A proline sits in a loop at one side of this binding site, next to a helical surface where leucines and an isoleucine lie among charged side chains. The target is 60S ribosomal protein L38 from Opisthokonta, and the binder is an antibody Fv. Every structure and every effect on binding described here is predicted by computation, not measured.

Target sequence: MNIFYDKFNNLKPKQVQDIKNFLEITRRKDAKSACIKKNADHTKFKIRCSRYLYTLVVKDAKKATKLRESFPPALVVKEI

Starting design: VH: QITLKESGPTLVKPTQTLTLTCTFSGFPDDDAVLRASWIRQPPGKALEWLASILHFDLKTYNPSLKSRLTVTKDTSKNQVVLTMTNMDPVDTATYYCARLGSGEQAYWGQGTLVTVSS VL: DIQMTQSPSSLSTSVGDRVTITCRASQDIRKLLAWYQQKPGKAPKLLIYDASKLQSGVASRFSGSGSGTDFTFTISSLQPEDVATYFCQQYYNLPPTFGQGTKLEIK

Computed backbone of the complex, before any changes:
């Protein structure tokens, strides 16, 4: 099962540059979950979809907060 | 204290385009607070969500009405604007603008009745 | 779309009585459900969110419970000012959808 998790969760990363486009991805039917990691000078967001792991780096803490507030309520979010 | 107020015509003819404006006042922040949902209620019927404008100008629309709806914001006037094309008598309803926040206070305008008739 | 079905459609009861209103979703919405109160000619007022959480400033006689597809709204002791229409709303997916409402009256 651990090997299956690694293979199954080894989605191809795809960097997204635009916050609005990233939000649109969170609302797709194939958006399964999101992961958020706060670092000292940025916050990294990831959305697991069927084919890709979409990533976005947000340096502005206020924008990161607004982005998190805008996630659809049903999206499962893990914060680390 | 935050308030929302709807404005626009109270009577439109079938096929006309409805434009409604939601004006925001009493916000402590001066920018990027123009987030709202448009919801309507036909007389004696359930509420129906139409559209929302969220952070970063993200717009979401009711799929059954998406071809008829446009939501925009005008930051210079503190307004969110709804446009609905090809109005029909079945669109007669009270139209609300509201701030539907998770975990925070919800803010609703007073609503405006729009009647669509010949 | 997720359909929200309320029961009963209307209810007449006495001050001090316990009131129970139910809401059923056409599919699993977890706990992503709100309850609103609406008085004639007024905008809806949020009472309960996330199925069971009381909105700030709302009287403690109002409560909610449930998850999945079956939800219950309760007024523990009806007051004269509680005469209104009550309805549920799911916010699990787009479009968010509302129940048709339960009209509550006092005998």
């Amino acid at each position: 099962m651990n090997i299956f998790y690694d293979k199954f969760n080894n989605l191809k990363p795809k960097q997204v540059q635009d916050i609005k486009n990233f939000l649109e991805i969170t609302r797709r039917k194939d958006a399964k979950s999101a992961c958020i990691k706060k670092n000292a000078d940025h916050t990294k967001f990831k959305i697991r979809c069927s084919r890709y792991l979409y990533t976005l780096v947000v340096k502005d803490a206020k924008k990161a907060t607004k982005l998190r507030e805008s996630f659809p309520p049903a999206l499962v979010v893990k914060e680390i | 204290q935050i308030t929302l107020k709807e404005s626009g015509p109270t009577l439109v003819k079938p096929t006309q385009t409805l434009t409604l404006t939601c004006t925001f006042s009493g916000f402590p922040d001066d920018d990027a607070v123009l987030r709202a949902s448009w919801i309507r209620q036909p007389p004696g019927k359930a509420l129906e969500w139409l559209a929302s404008i969220l952070h970063f100008d993200l717009k979401t629309y009711n799929p059954s009405l998406k071809s008829r709806l446009t939501v925009t914001k005008d930051t210079s006037k503190n307004q969110v604007v709804l446009t609905m094309t090809n109005m029909d008598p079945v669109d007669t309803a009270t139209y609300y603008c509201a701030r539907l926040g998770s975990g925070e206070q919800a803010y609703w305008g007073q609503g405006t009745l729009v009647t669509v008739s010949s | 779309d997720i359909q929200m079905t309320q029961s009963p459609s209307s209810l007449s009861t006495s001050v001090g009585d316990r009131v129970t209103i139910t809401c059923r979703a056409s599919q699993d919405i977890r706990k992503l459900l709100a309850w609103y109160q609406q008085k004639p000619g007024k905008a809806p007022k949020l009472l309960i969110y996330d199925a069971s959480k009381l909105q700030s400033g709302v009287a403690s006689r109002f409560s909610g419970s449930g998850s999945g597809t079956d939800f219950t709204f309760t007024i523990s002791s009806l007051q004269p000012e509680d005469v209104a229409t009550y309805f549920c709303q799911q916010y699990y997916n787009l479009p968010p959808t509302f129940g048709q409402g339960t009209k509550l009256e006092i005998k």

The prefixes H: and L: mark the binder's heavy and light chains, each numbered sequentially, and target residues have no prefix. At the start, H:F56 lies against I19, L23, K63, K66 and L67 on the helices, while the light chain meets the loop at P73 and A74. Each round alters the template, the best design so far, and is compared with it.

## Round 1: H:R35

The substitution is R to K at position H:35, in CDR-H1, where the arginine has no stable contact with the target. Predicted affinity increases, and H:K35 enters the template. The lysine just reaches E69, so its shorter side chain may place a positive charge better near that carboxylate.

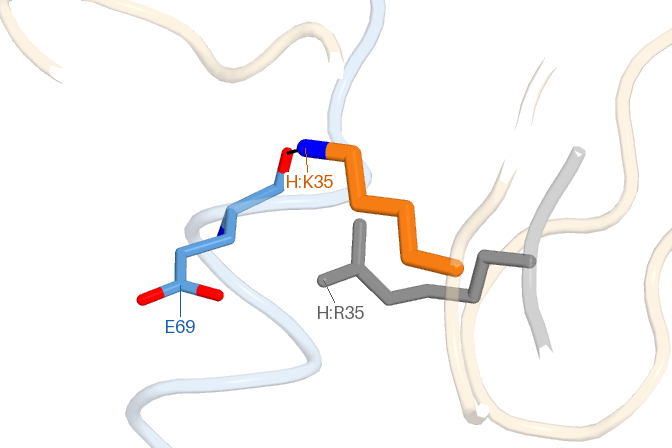
R to K at H:35 beside E69, with the old side chain gray, the new one orange and the target's residues blue. Dashes in these pictures mark polar contacts in a single prediction; a bond that most other predictions lack is treated as absent in the text.

## Round 2: H:L58 and L:R30

L to V at position H:58 comes with R to F at position L:30. The leucine rests on L23, E24 and R27, while the arginine lies against A74 and hydrogen-bonds to its backbone. The calculation is indifferent to the pair, and the template stays.

The valine trades R27 for K20, and the phenylalanine makes no lasting contact. H:H55 loses a hydrogen bond to E69, but H:L54 settles against R27, H:F56 meets K20, and H:D57 forms a salt bridge with K20. Gains and losses may cancel.

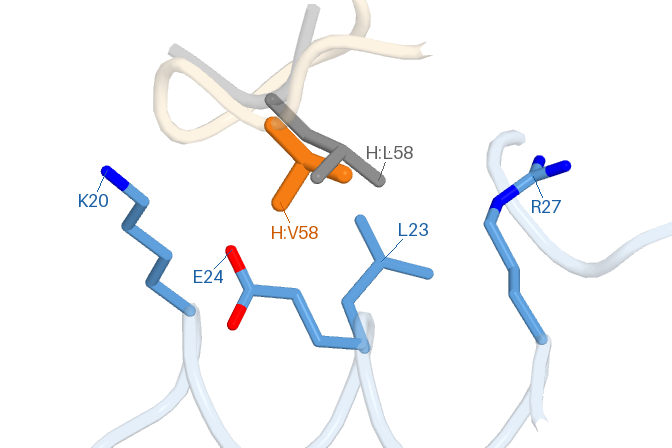
L to V at H:58, with K20, L23, E24 and R27.

## Round 3: L:Y92

Y to D at position L:92 replaces a CDR-L3 tyrosine that leans on A74. The variant is far less likely to bind, by the model, and is set aside. No reliable pose emerges, though one plausible cost is stripping water from a carboxylate beside a nonpolar alanine.

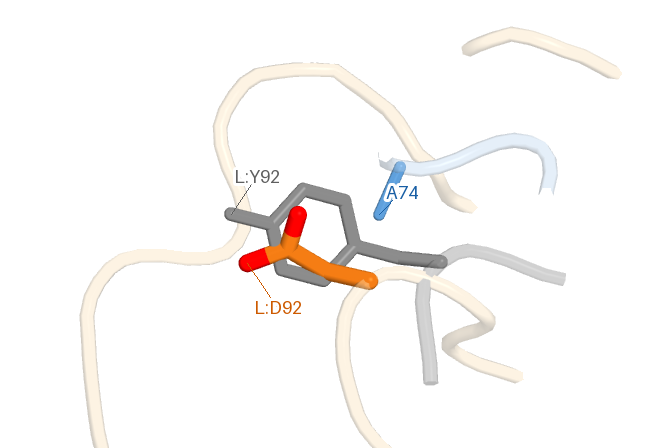
Y to D at L:92, with A74.

## Round 4: H:D30

D to Y at position H:30 changes a CDR-H1 aspartate with no consistent target contact. Predicted affinity holds about level, and the aspartate is kept. The tyrosine finds no partner either, which probably explains why so different a side chain matters so little.

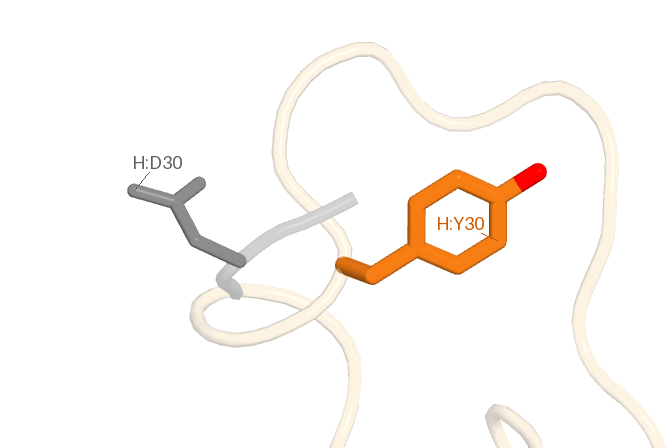
D to Y at H:30, with the old binder laid onto the new pose and no target residue close enough to draw.

## Round 5: L:Y92

The tyrosine against A74 now undergoes Y to E at position L:92. The calculation strongly disfavors this, so the tyrosine remains. Glutamate only grazes A74, while L:R30 loses its packing with A74 and L:L32 with P73. An acid here seems to loosen the light chain's hold on the loop.

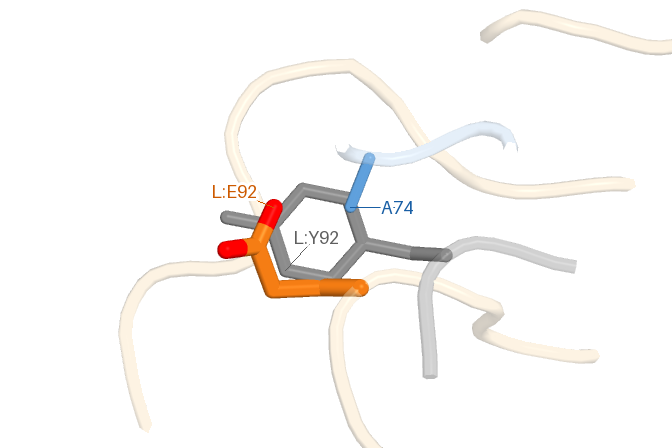
Y to E at L:92, with A74.

## Round 6: H:L54

L to R at position H:54 replaces a CDR-H2 leucine that brushes R27 and S70. The variant is predicted to bind much worse and is dropped. The new arginine sits near R27, and repulsion between the positive charges is the likely cause. H:D31 also loses contact with K66, and H:D57 its backbone hydrogen bond to K20.

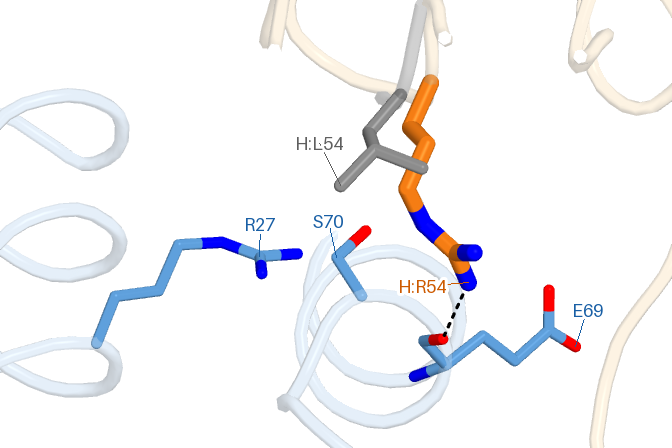
L to R at H:54, with R27, E69 and S70.

## Round 7: H:L58

L to F at position H:58 alters the leucine lying across L23, E24 and R27. This substitution is favored by the calculation and joins the template.

The ring keeps all three contacts and adds K20, while H:D57 exchanges its backbone hydrogen bond to K20 for a salt bridge. The valine variant also gains K20 and that bridge, but gives up R27. Phenylalanine's advantage may therefore be reach, covering L23 and the hydrocarbon stems of its charged neighbors at once, although the second substitution in round 2 blurs the comparison.

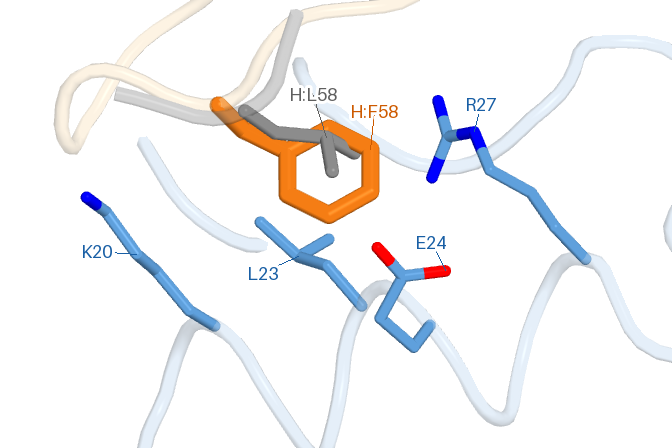
L to F at H:58, with K20, L23, E24 and R27.

## Round 8: H:D57

D to A at position H:57 changes the aspartate paired with K20. Predicted affinity decreases sharply, and the template keeps its aspartate. The model cannot place the variant with confidence. Alanine has no charge to offer K20, which may account for the result.

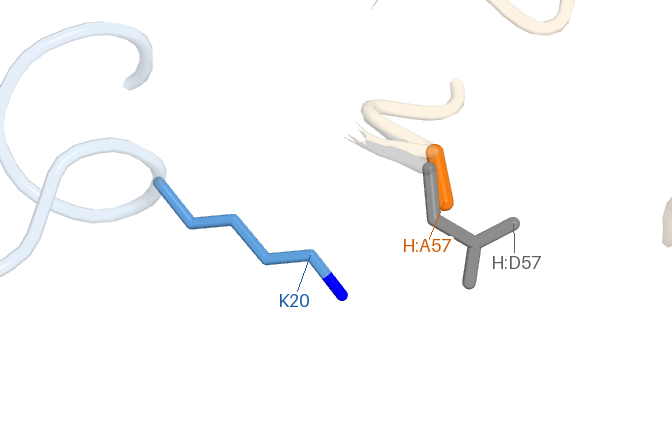
D to A at H:57 beside K20, with the variant laid onto the template's pose.

## Round 9: H:H55

H to Q at position H:55 replaces a histidine that rests against K66 and hydrogen-bonds to E69. By the model, binding becomes far less likely, so the histidine stays. There is no dependable pose to inspect. Glutamine can also donate hydrogen bonds, which suggests that the ring's shape or rigidity matters.

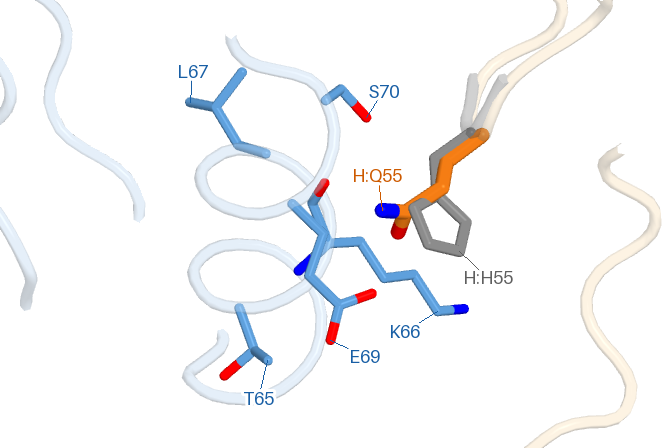
H to Q at H:55 among K66, L67, E69 and S70, with the variant laid onto the template's pose.

## Round 10: L:R30 and L:L32

R to G at position L:30 accompanies L to F at position L:32, both in CDR-L1. The arginine touches A74 and bonds to its backbone, and the leucine covers P73 and A74. The pair is heavily disfavored by the calculation and is discarded.

Phenylalanine still covers both loop residues, while glycine makes no steady contact. Losing the arginine is tolerated in round 2, perhaps through compensation, so glycine's flexibility or the ring's bulk could also be responsible.

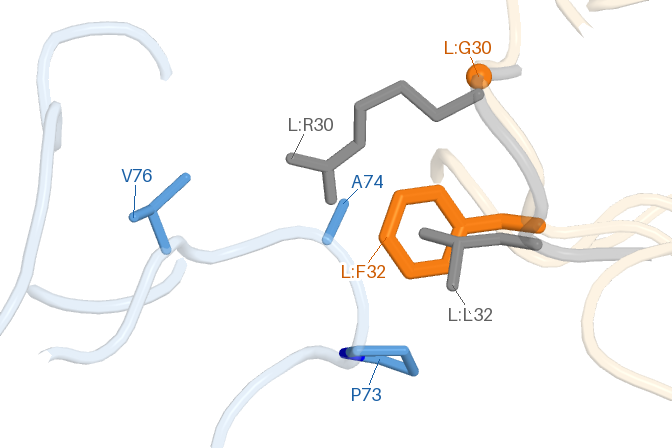
L to F at L:32 and R to G at L:30, with P73, A74 and V76.

## Round 11: H:D57 and L:Y92

D to N at position H:57 and Y to L at position L:92 change the partners of K20 and A74, respectively. The variant is predicted to bind worse, and neither substitution is kept. Asparagine only skims K20. Leucine maintains contact with A74, but L:R30 no longer packs there. The missing salt bridge is a reasonable suspect, though the two effects cannot be separated.

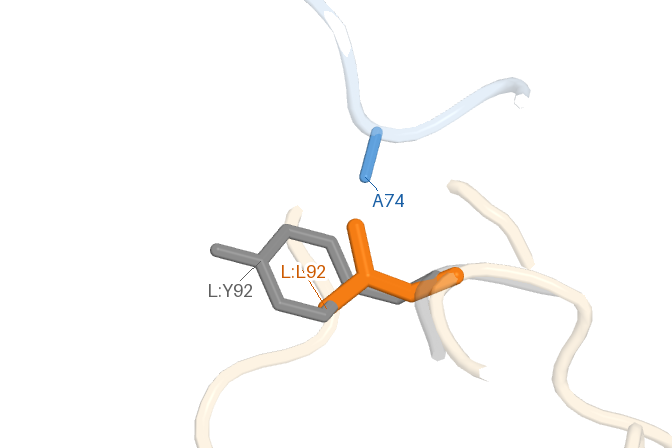
Y to L at L:92, with A74.

## Round 12: L:P96

P to T at position L:96 replaces a CDR-L3 proline that does not steadily engage the target. The variant is about as likely to bind, by the model, and the template is unchanged. Threonine also stays clear of the target, consistent with a position that contributes little directly.

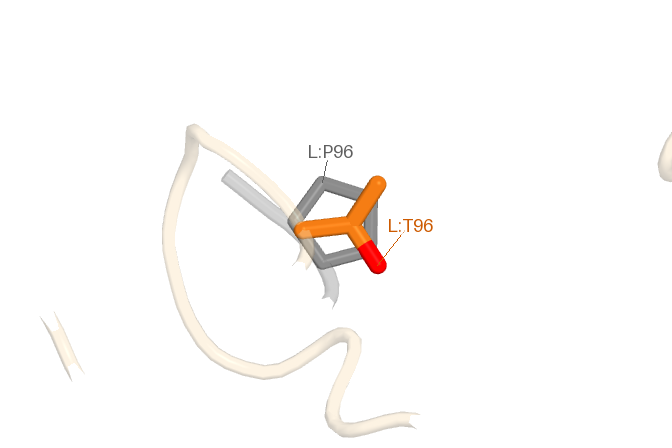
P to T at L:96, with no target residue near enough to draw.

## Round 13: L:Y92

Y to T at position L:92 returns to the tyrosine on A74. Predicted affinity is essentially unchanged, and the tyrosine is retained. Threonine hardly reaches A74, so the aromatic ring appears dispensable. The results with aspartate and glutamate probably owe more to charge than to lost packing.

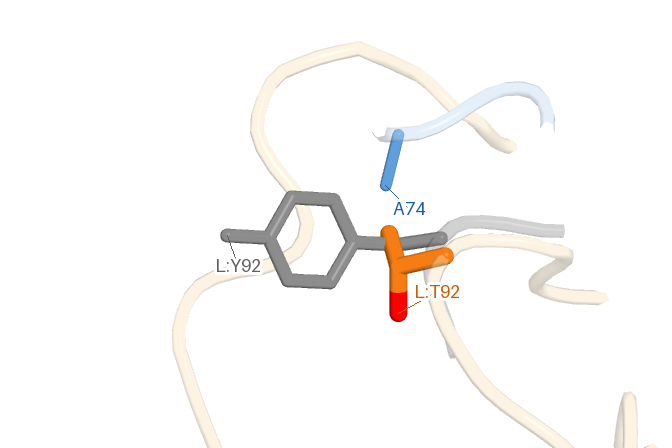
Y to T at L:92, with A74.

## Round 14: L:A51 and L:Q55

A to G at position L:51 and Q to H at position L:55 alter two CDR-L2 residues without stable target contacts. The pair is predicted to bind better, and both pass into the template.

Neither new residue engages the target, but H:K35 gains a hydrogen bond to the backbone of E69. A small shift in how the Fv sits could explain this, and neither substitution can be credited alone.

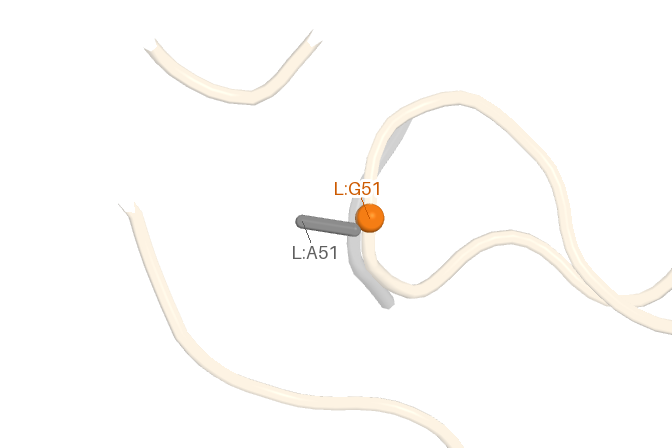
A to G at L:51, with no target residue within drawing distance.

## Round 15: H:D30 and L:L32

D to T at position H:30 is combined with L to Y at position L:32. The aspartate has no regular partner on the target, and the leucine sits on P73 and A74. Predicted affinity decreases, leaving the template as it is.

Threonine makes no lasting contact. Tyrosine keeps both loop contacts and adds a hydrogen bond to the backbone of P73, yet L:R30 loses its packing against A74. The larger ring may crowd its neighbor, and an added hydrogen bond need not bring a net gain.

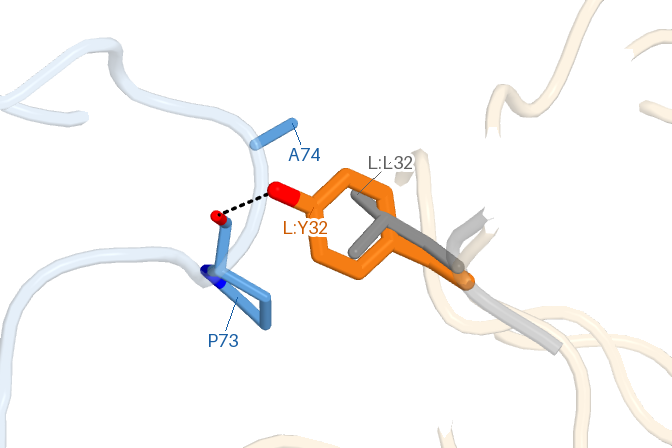
L to Y at L:32, with P73 and A74.

## Round 16: L:Y92

Y to N at position L:92 puts a small amide in place of the ring against A74. The calculation disfavors it, and the tyrosine stays. Asparagine makes only glancing contact with A74, as threonine does, so the contacts do not explain why the two fare differently.

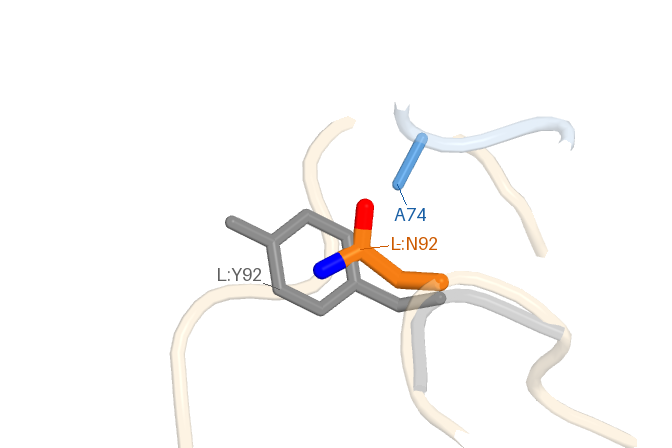
Y to N at L:92, with A74.

## The resulting design

The best design of the series is the template from round 14, carrying H:K35, H:F58, L:G51 and L:H55. It is predicted to bind far better than the start, and its interface is modelled with confidence.

Final design: VH: QITLKESGPTLVKPTQTLTLTCTFSGFPDDDAVLKASWIRQPPGKALEWLASILHFDFKTYNPSLKSRLTVTKDTSKNQVVLTMTNMDPVDTATYYCARLGSGEQAYWGQGTLVTVSS VL: DIQMTQSPSSLSTSVGDRVTITCRASQDIRKLLAWYQQKPGKAPKLLIYDGSKLHSGVASRFSGSGSGTDFTFTISSLQPEDVATYFCQQYYNLPPTFGQGTKLEIK

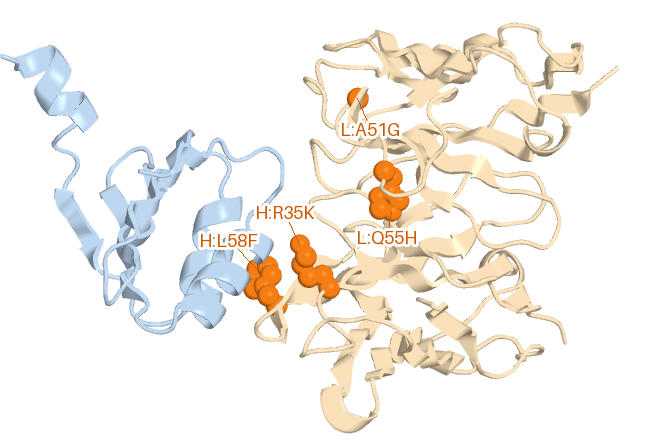
The whole final complex, with the target pale blue, the binder pale orange and the side chains that differ from the start as orange spheres.

## What this target wants

On the helices, the predictions favor a ring-rich CDR-H2. Phenylalanine at H:58 spans K20, L23, E24 and R27, and histidine at H:55 meets K66 and E69. H:F56, never varied, covers I19, K63, K66 and L67. Aspartate is preferred at H:57, although its bridge to K20 is not among the final model's contacts. Lysine is favored over arginine at H:35, near E69, and leucine over arginine at H:54, where a positive charge would face R27.

At the P73 and A74 loop, the predictions favor keeping L:R30 and L:L32 alongside the untested L:Y91. Both variants with an aromatic residue at L:32 are disfavored, though each carries a second substitution. L:92 accepts tyrosine or threonine, while asparagine and especially the acids are best avoided. Away from the contact surface, the calculation favors L:G51 and L:H55 as a pair.